# Nanobody substitutions at the interface with FeoA

The target was FeoA, a component of the ferrous iron uptake system, from Cyclobacteriaceae.

Target sequence: MTADQLKISHSAIIEDLIDSPLKVNLMELGFLPGKKITLQFKAPSNGPLAFLIENTLLALRKQEAALLQVKIIS

Starting nanobody, numbered sequentially rather than by an antibody scheme: EVQLVESGGRLVRTGGSLRLSCAASGFISSITLTGWFRQAPGKEREVVAAIFLGDGFTWHADSVKGRFTISRDNAKNTVYLQMNSLKPEDTAVYYCAANTREGPLLWERNYWGQGTQVTVSS

Computed backbone of the complex, before any changes:
């Protein structure tokens, strides 16, 4: 599944990144295979999603979060 | 490119109220998300509240819902945390953090303030 499909307060491990022009930028932000992410909250109406990663908040648009392949851990 | 300065932390009694401020300067037009974090002695830093600056949508952690309110004053480039009904377990250093984004590309950065101490006495 992809990170845009996470439920609020659920965590996942990043397994891979989908090939795209944004792949390197996502990796530079810290979205790497093996990293844990948690969806803390999201804005309504397909607004941006706020992820906790490495004790920081990073906002991704739904389309950007969909580039992260994840495995749910809680 | 962005500087954040927290202020307003002090000693207050249980049940008291306090407002924290996070003043932003520098390249502030790129800030998209501002959050309040706290770190109590011996504990991991945790996110307490956040606001998306585009549409003003706010979020609060369950542990502070109904007691803490995040808000903003765009004219002053400042985000506030109003803390009511304070408890000893709210004692921590409070940090603000900002996530920036420039254009359609993911040129995001995280910026942190130096923190402000809040102490709640019983």
């Amino acid at each position: 599944m992809t990170a845009d499909q996470l439920k609020i307060s659920h965590s996942a491990i990043i397994e891979d990144l989908i090939d795209s022009p944004l792949k390197v930028n996502l990796m530079e932000l810290g979205f790497l295979p093996g990293k844990k992410i948690t969806l803390q909250f999201k804005a309504p109406s397909n607004g941006p999603l706020a992820f906790l990663i490495e004790n920081t908040l990073l906002a991704l648009r739904k389309q950007e979060a969909a580039l992260l392949q994840v495995k749910i851990i809680s | 490119e962005v500087q954040l300065v927290e202020s307003g932390g002090r000693l207050v009694r249980t049940g008291g109220s306090l407002r924290l401020s996070c003043a932003a300067s520098g390249f502030i037009s790129s800030i998209t998300l501002t959050g309040w974090f706290r770190q109590a002695p011996g504990k991991e830093r945790e996110v307490v509240a956040a606001i998306f600056l585009g549409d003003g949508f706010t979020w609060h952690a369950d542990s502070v819902k109904g007691r803490f309110t995040i808000s903003r004053d765009n004219a002053k480039n400042t985000v506030y945390l109003q803390m009511n009904s304070l408890k000893p377990e709210d004692t921590a250093v409070y940090y603000c953090a900002a996530n920036t984004r420039e254009g359609p590309l993911l040129w995001e950065r995280n910026y942190w303030g130096q923190g402000t101490q809040v102490t709640v006495s019983s």

All structures and effects were computed, not measured, with each outcome drawn from a comparison of predicted interfaces.

## 1. L33T

Of the starting design and its L33T mutant, the better predicted binder was the starting design, by a wide margin. It remained the incumbent, the best design so far and the parent of the next mutant.

The binder's L33, in CDR1, had rested against F41, L57 and A59, three nonpolar residues on the target's strands. Threonine is shorter and carries a hydroxyl, so it probably covered this patch poorly. The mutant could not be placed on the target with confidence, which left its contacts unknown.

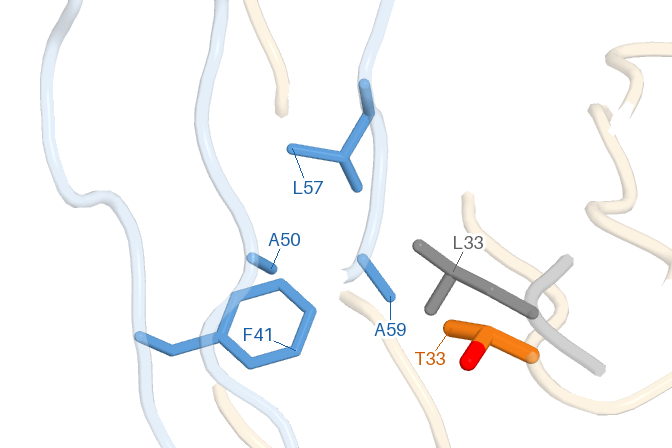
L33T is shown with the old side chain in gray, the new one in orange, and target residues F41, A50, L57 and A59 in blue. These views use one predicted model apiece and draw its polar contacts as dashes; a bond that most other predictions lack is treated as absent in the text.

## 2. L33Y

With L33Y in place, predicted binding fell steeply, and the incumbent stood.

This substitution offered a larger side chain to the target's F41, L57 and A59, and again no reliable complex emerged. A rigid ring with a polar tip may not have fitted the space that leucine occupied. Together with threonine, it suggested that both size and nonpolar character mattered here.

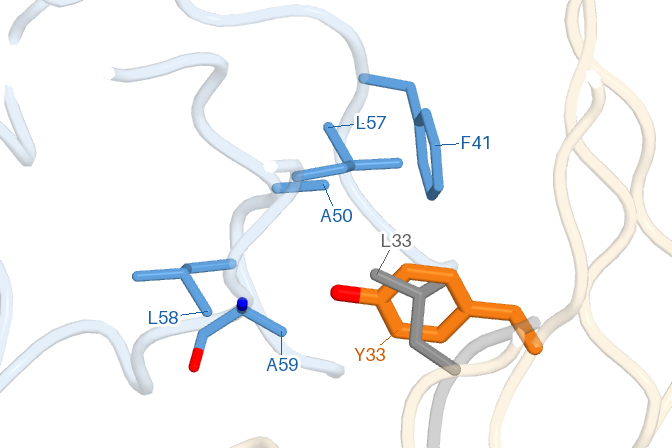
L33Y is shown beside target residues F41, A50, L57, L58 and A59.

## 3. L106Y and W107Y

L106Y with W107Y versus the incumbent was roughly a tie in predicted binding, and neither substitution was kept.

In CDR3, the binder's L106 had touched the target's L22, N25, L26, L29 and E64, while W107 had no consistent partner. Neither tyrosine held a lasting contact. Elsewhere, the binder's P104 met target L22, and its R101 lost a hydrogen bond to the backbone of target A59. The loop seemed able to rearrange, which may explain why giving up a well-connected leucine cost so little.

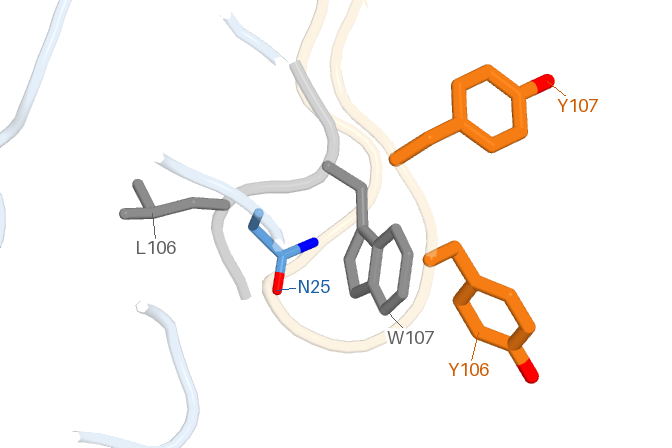
L106Y and W107Y are shown with target residue N25, with the old binder laid onto the new pose.

## 4. W107F

When it came to W107F, predicted binding stayed about where it was, and the incumbent was retained.

The phenylalanine lay against N25 on a target helix, whereas the tryptophan had made no persistent contact. A ring beside a small polar side chain may bury little nonpolar surface, so the added contact need not have brought a benefit.

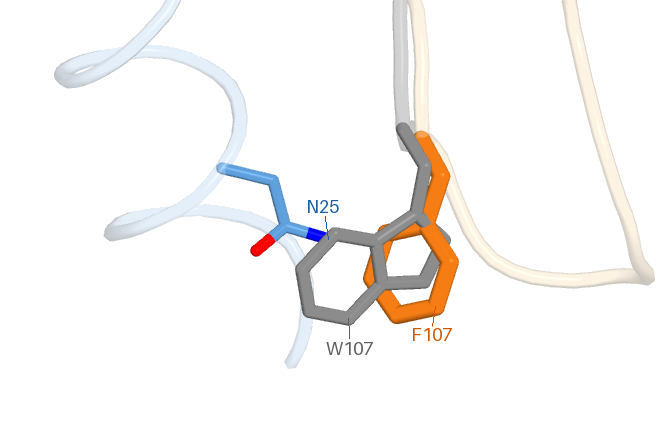
W107F is shown beside target residue N25.

## 5. A50M

The binder substitution A50M was predicted to destabilize the complex severely, and it was dropped.

The binder's A50, in CDR2, had sat against target F41, a ring also contacted by the binder's L33, F52 and W59. With methionine, the nanobody had no dependable placement. The likely reason was crowding: alanine's methyl group left room for the target's ring, and a longer side chain would have competed for that room.

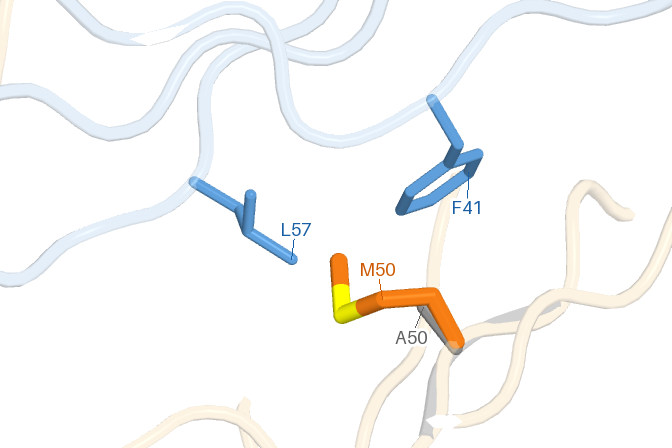
A50M is shown with target residues F41 and L57, with the mutant laid onto the earlier design's pose.

## 6. F57T

Against the incumbent, the F57T mutant was predicted to bind far more strongly. It became the new incumbent, and T57 was carried forward.

The binder's F57, in CDR2, had leaned on the target's A43 and P44. Threonine kept the contact with A43 and exchanged P44 for F41. Other binder residues also gained partners: F52 reached the target's K42 and L49, and framework residue V47 reached target L52. Removing the bulky ring plausibly let the nanobody settle closer to the target's strands, spreading the benefit beyond the substituted position.

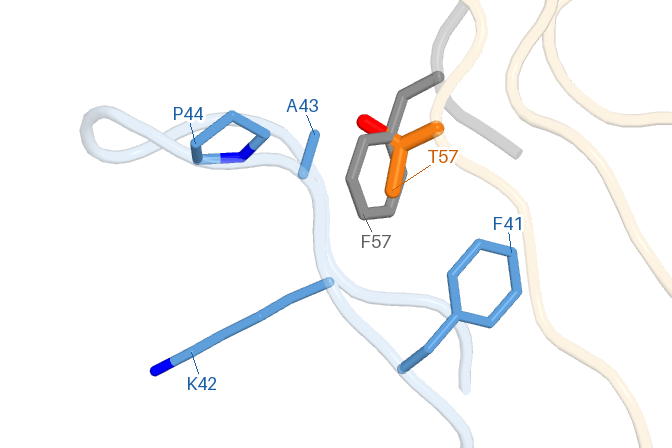
F57T is shown beside target residues F41, K42, A43 and P44.

## 7. T57L

Between the incumbent and its T57L mutant, the incumbent was by far the better predicted binder, so threonine stayed.

Where threonine had packed against the target's F41 and A43, leucine only grazed the stretch from F41 to P44. Both leucine and phenylalanine were larger and more hydrophobic than threonine, and both fared much worse. A compact shape apparently counted for more here than added nonpolar surface.

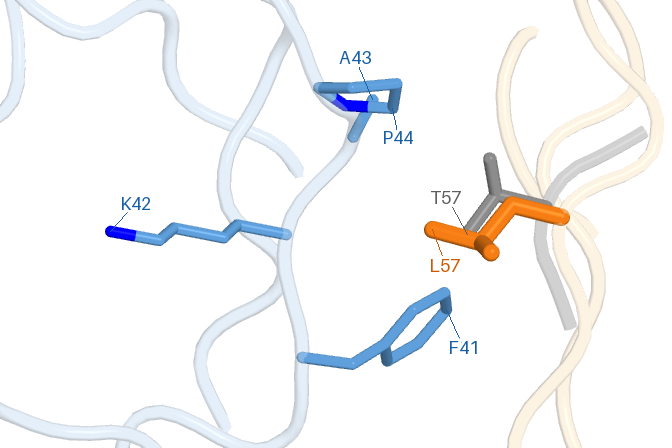
T57L is shown beside target residues F41, K42, A43 and P44.

## 8. I51F and N110S

With I51F and N110S in place, modelled binding dropped sharply, and both were discarded.

The binder's I51, in CDR2, had only brushed target F41, while its N110, in CDR3, had rested on target T56. The double mutant yielded no trustworthy complex. Phenylalanine might have distorted CDR2 between the binder's A50 and F52, or serine might have been too short to replace asparagine. Neither substitution was tested alone, so the loss could not be assigned to one of them.

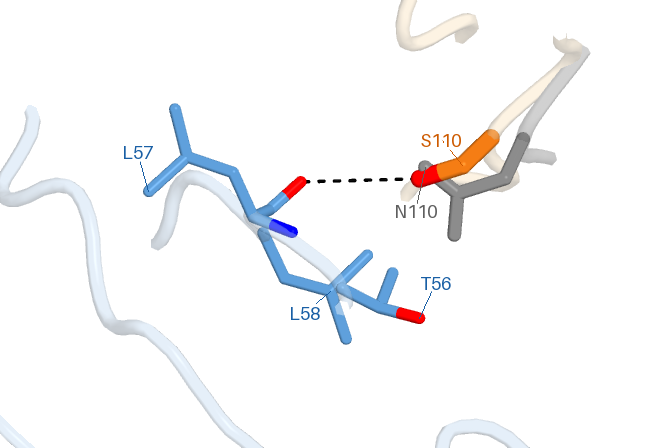
N110S is shown beside target residues T56, L57 and L58.

## 9. W59Q and L105S

For W59Q with L105S versus the incumbent, the predicted advantage went heavily to the incumbent, which was kept.

The binder's W59, in CDR2, had covered the target's Q40 and F41 and formed a hydrogen bond to the backbone of Q40. Its L105, in CDR3, had made only glancing contact with the target's L22 and N25. The mutant's position on the target was uncertain. Glutamine can form hydrogen bonds but lacks tryptophan's broad face, which offered one explanation, although an effect of serine on CDR3 could not be excluded.

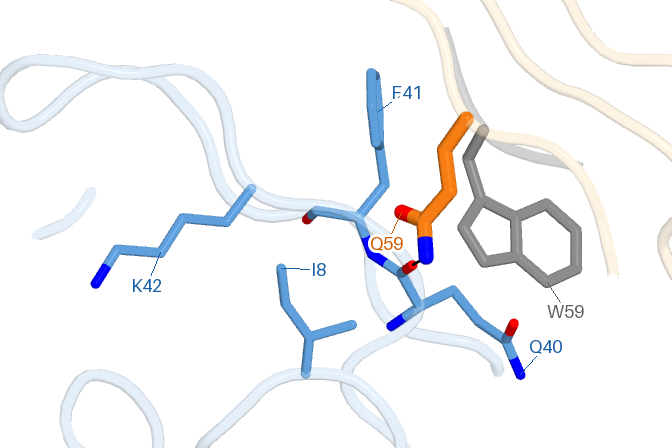
W59Q is shown beside target residues I8, Q40, F41 and K42.

## 10. N110Y

As for N110Y, expected binding remained much the same, and the incumbent kept its asparagine.

Asparagine had touched target T56. Tyrosine extended along the target's T56, L57 and L58 and made a hydrogen bond to the backbone of L57. These contacts did not explain the tie, though the cost of stripping water from polar groups may have offset the extra packing.

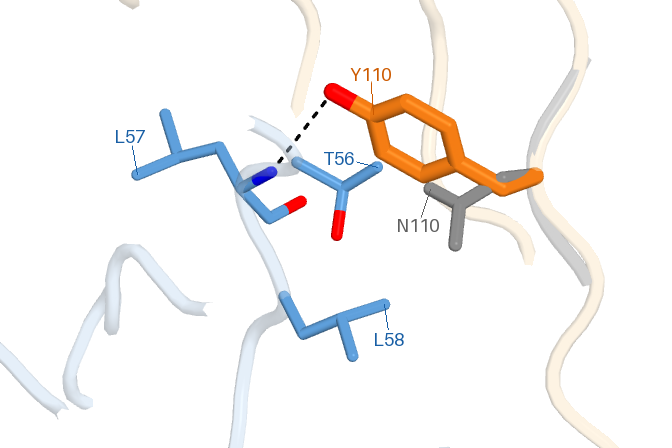
N110Y is shown beside target residues T56, L57 and L58.

## 11. L33W

The computed outcome of L33W was a greatly destabilized complex, and leucine was retained.

Leucine's packing against the target's F41, L57 and A59 gave way to a model with no well-defined binding arrangement. Tryptophan is strongly hydrophobic, so hydrophobicity alone was evidently insufficient. With threonine, tyrosine and tryptophan all far behind, the simplest inference was a snug site suited to a medium-sized aliphatic side chain.

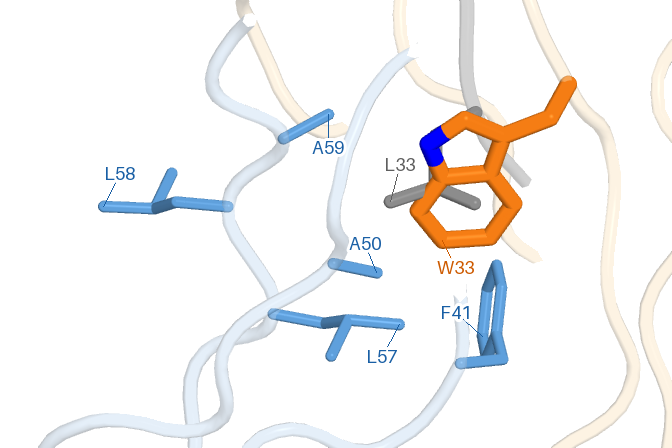
L33W is shown beside target residues F41, A50, L57, L58 and A59.

## 12. R101Y

Compared with the incumbent, R101Y was weaker in predicted binding and was not adopted.

The binder's R101, in CDR3, had formed a salt bridge with target E64 and a hydrogen bond to the backbone of target A59, despite lying near the positive charge of target R61. Tyrosine packed against R61 and removed that repulsion, but lost both polar interactions. The salt bridge was probably the more important loss, since the hydrogen bond had also disappeared in mutant 3 without an evident penalty.

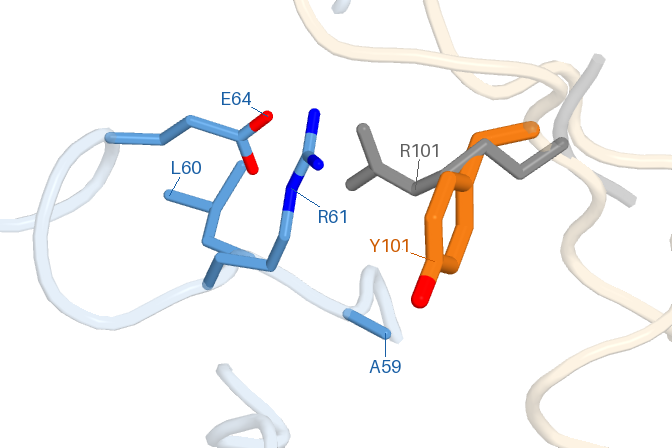
R101Y is shown beside target residues A59, L60, R61 and E64.

## 13. F52I

Of the incumbent and the F52I mutant, the incumbent was predicted to bind much better, and it held its place.

The binder's F52, in CDR2, had spanned the target's F41, K42, A43, P48, L49 and A50. Isoleucine reached only F41, A43 and P48. In addition, the binder's L33 lost its hold on the target's F41 and A59. The flat aromatic ring thus appeared both to cover a wide surface and to help seat the neighbouring CDR1, which a smaller, branched side chain could not do.

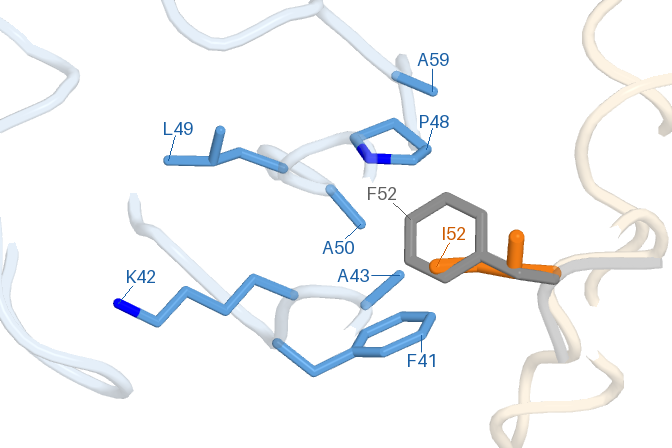
F52I is shown among target residues F41, K42, A43, P48, L49, A50 and A59.

## 14. E108Y

With E108Y in place, predicted binding rose. This mutant, carrying T57 and Y108, became the incumbent.

The binder's E108, in CDR3, had lain against L29 on a target helix, a nonpolar partner for a charged side chain. Tyrosine packed against the target's L29, L60 and E64, and formed hydrogen bonds to E64 and the backbone of R61. Its own backbone bonded to target N25, and the adjacent binder residue W107 settled onto the target's L22, V24 and N25.

Some contacts were lost: binder V47 left target L52, and the binder's W59 and R101 gave up their hydrogen bonds to the target's backbone. Better packing on the helical patch, perhaps aided by removing a negative charge near target E64, presumably outweighed these losses.

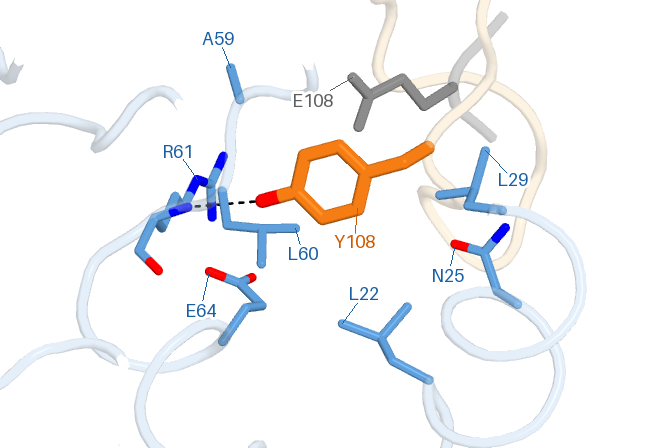
E108Y is shown among target residues L22, N25, L29, A59, L60, R61 and E64.

## 15. N110W

N110W versus the incumbent gave a large predicted advantage to the incumbent, so asparagine stayed.

In this background, the binder's N110 had rested on target L58. Tryptophan instead contacted the target's T56 and L57 and bonded to the backbone of L57. Meanwhile, hydrogen bonds from binder R45 to the backbone of target N55, and from binder N99 to that of target L57, disappeared. The large ring may have made its contacts at its neighbours' expense. Tyrosine had been tolerated here, but it is smaller and was tested before E108Y, so either size or background could have made the difference.

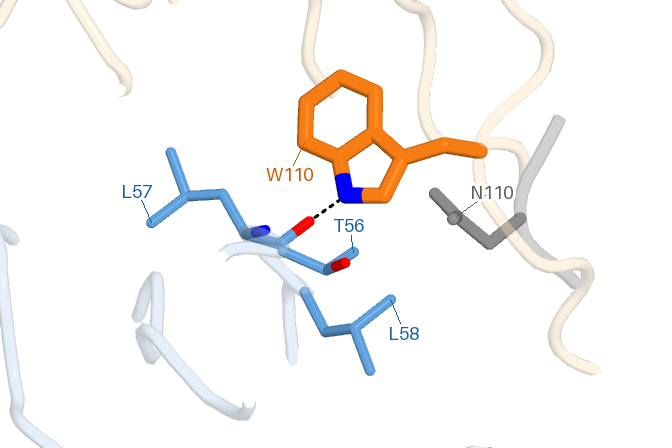
N110W is shown beside target residues T56, L57 and L58.

## 16. L106I and Y108I

When it came to L106I with Y108I, predicted binding got better, and both substitutions passed into a new incumbent.

The binder's L106 had by now only skimmed target L22, and I106 had no regular partner. I108 kept the packing against target L29 and the hydrogen bond from its own backbone to target N25, but gave up tyrosine's other contacts. The binder's R45 and V47 gained packing against the target's N55 and L52, respectively, while its W107 lost target L22.

Tyrosine's side-chain hydrogen bonds therefore seemed dispensable, and a smaller nonpolar residue may have allowed the framework to sit closer. Because the substitutions came together, neither could be credited alone.

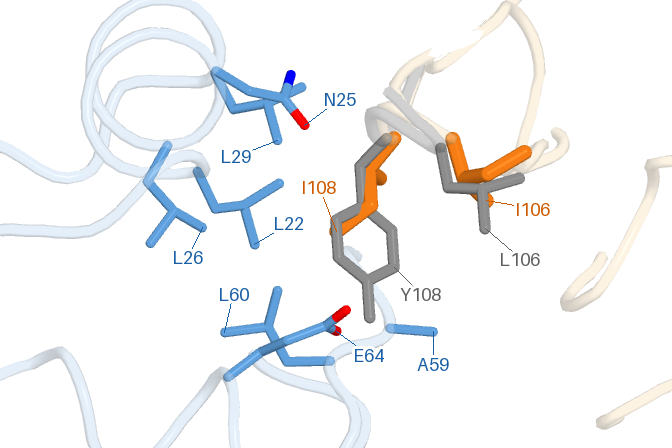
Y108I and L106I are shown with target residues L22, N25, L26, L29, A59, L60 and E64.

## The overall best design

Mutant 16 ranked highest and was predicted to bind far better than the starting nanobody, with a confidently modelled interface. It differed from the start by F57T, L106I and E108I.

Final sequence: EVQLVESGGRLVRTGGSLRLSCAASGFISSITLTGWFRQAPGKEREVVAAIFLGDGTTWHADSVKGRFTISRDNAKNTVYLQMNSLKPEDTAVYYCAANTREGPLIWIRNYWGQGTQVTVSS

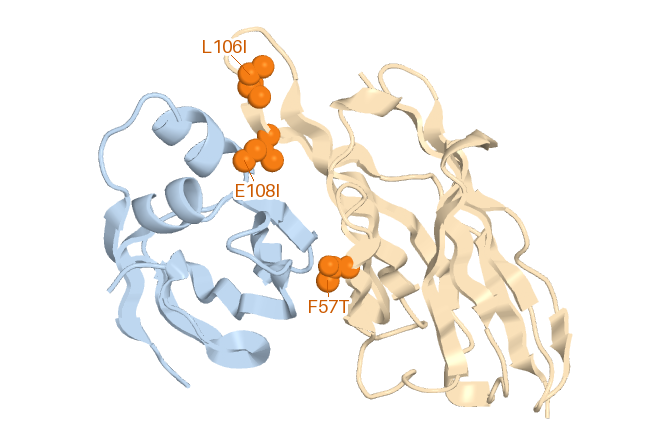
The whole final complex is shown with the target in pale blue, the binder in pale orange, and the side chains that differ from the start as orange spheres.

## What the predictions favored against FeoA

The predictions favored a closely fitted nonpolar surface around the target's F41 and the nearby strands. On the binder, this meant a medium aliphatic side chain at 33 (leucine), a very small one at 50 (alanine), an aromatic ring at 52 (phenylalanine) and a compact residue at 57 (threonine). The binder's W59 completed this group, although it was replaced only in a double mutant.

In CDR3, they favored arginine at 101, paired with target E64, and an uncharged, hydrophobic residue at 108 against target L29. The binder's N99 and R45 bonded to the target's backbone between N55 and A59, and framework residues F37, V47 and W112 added packing, but none of these was varied. Binder positions 106 and 107 tolerated the hydrophobic replacements tried, and asparagine sufficed at 110.

The changes to avoid in the binder were threonine or aromatic rings at 33, added bulk at 50 or 57, loss of the ring at 52, loss of the salt bridge at 101, and tryptophan at 110. Overall, the predictions favored side chains that fitted their site while letting neighbouring residues keep their hold on the target.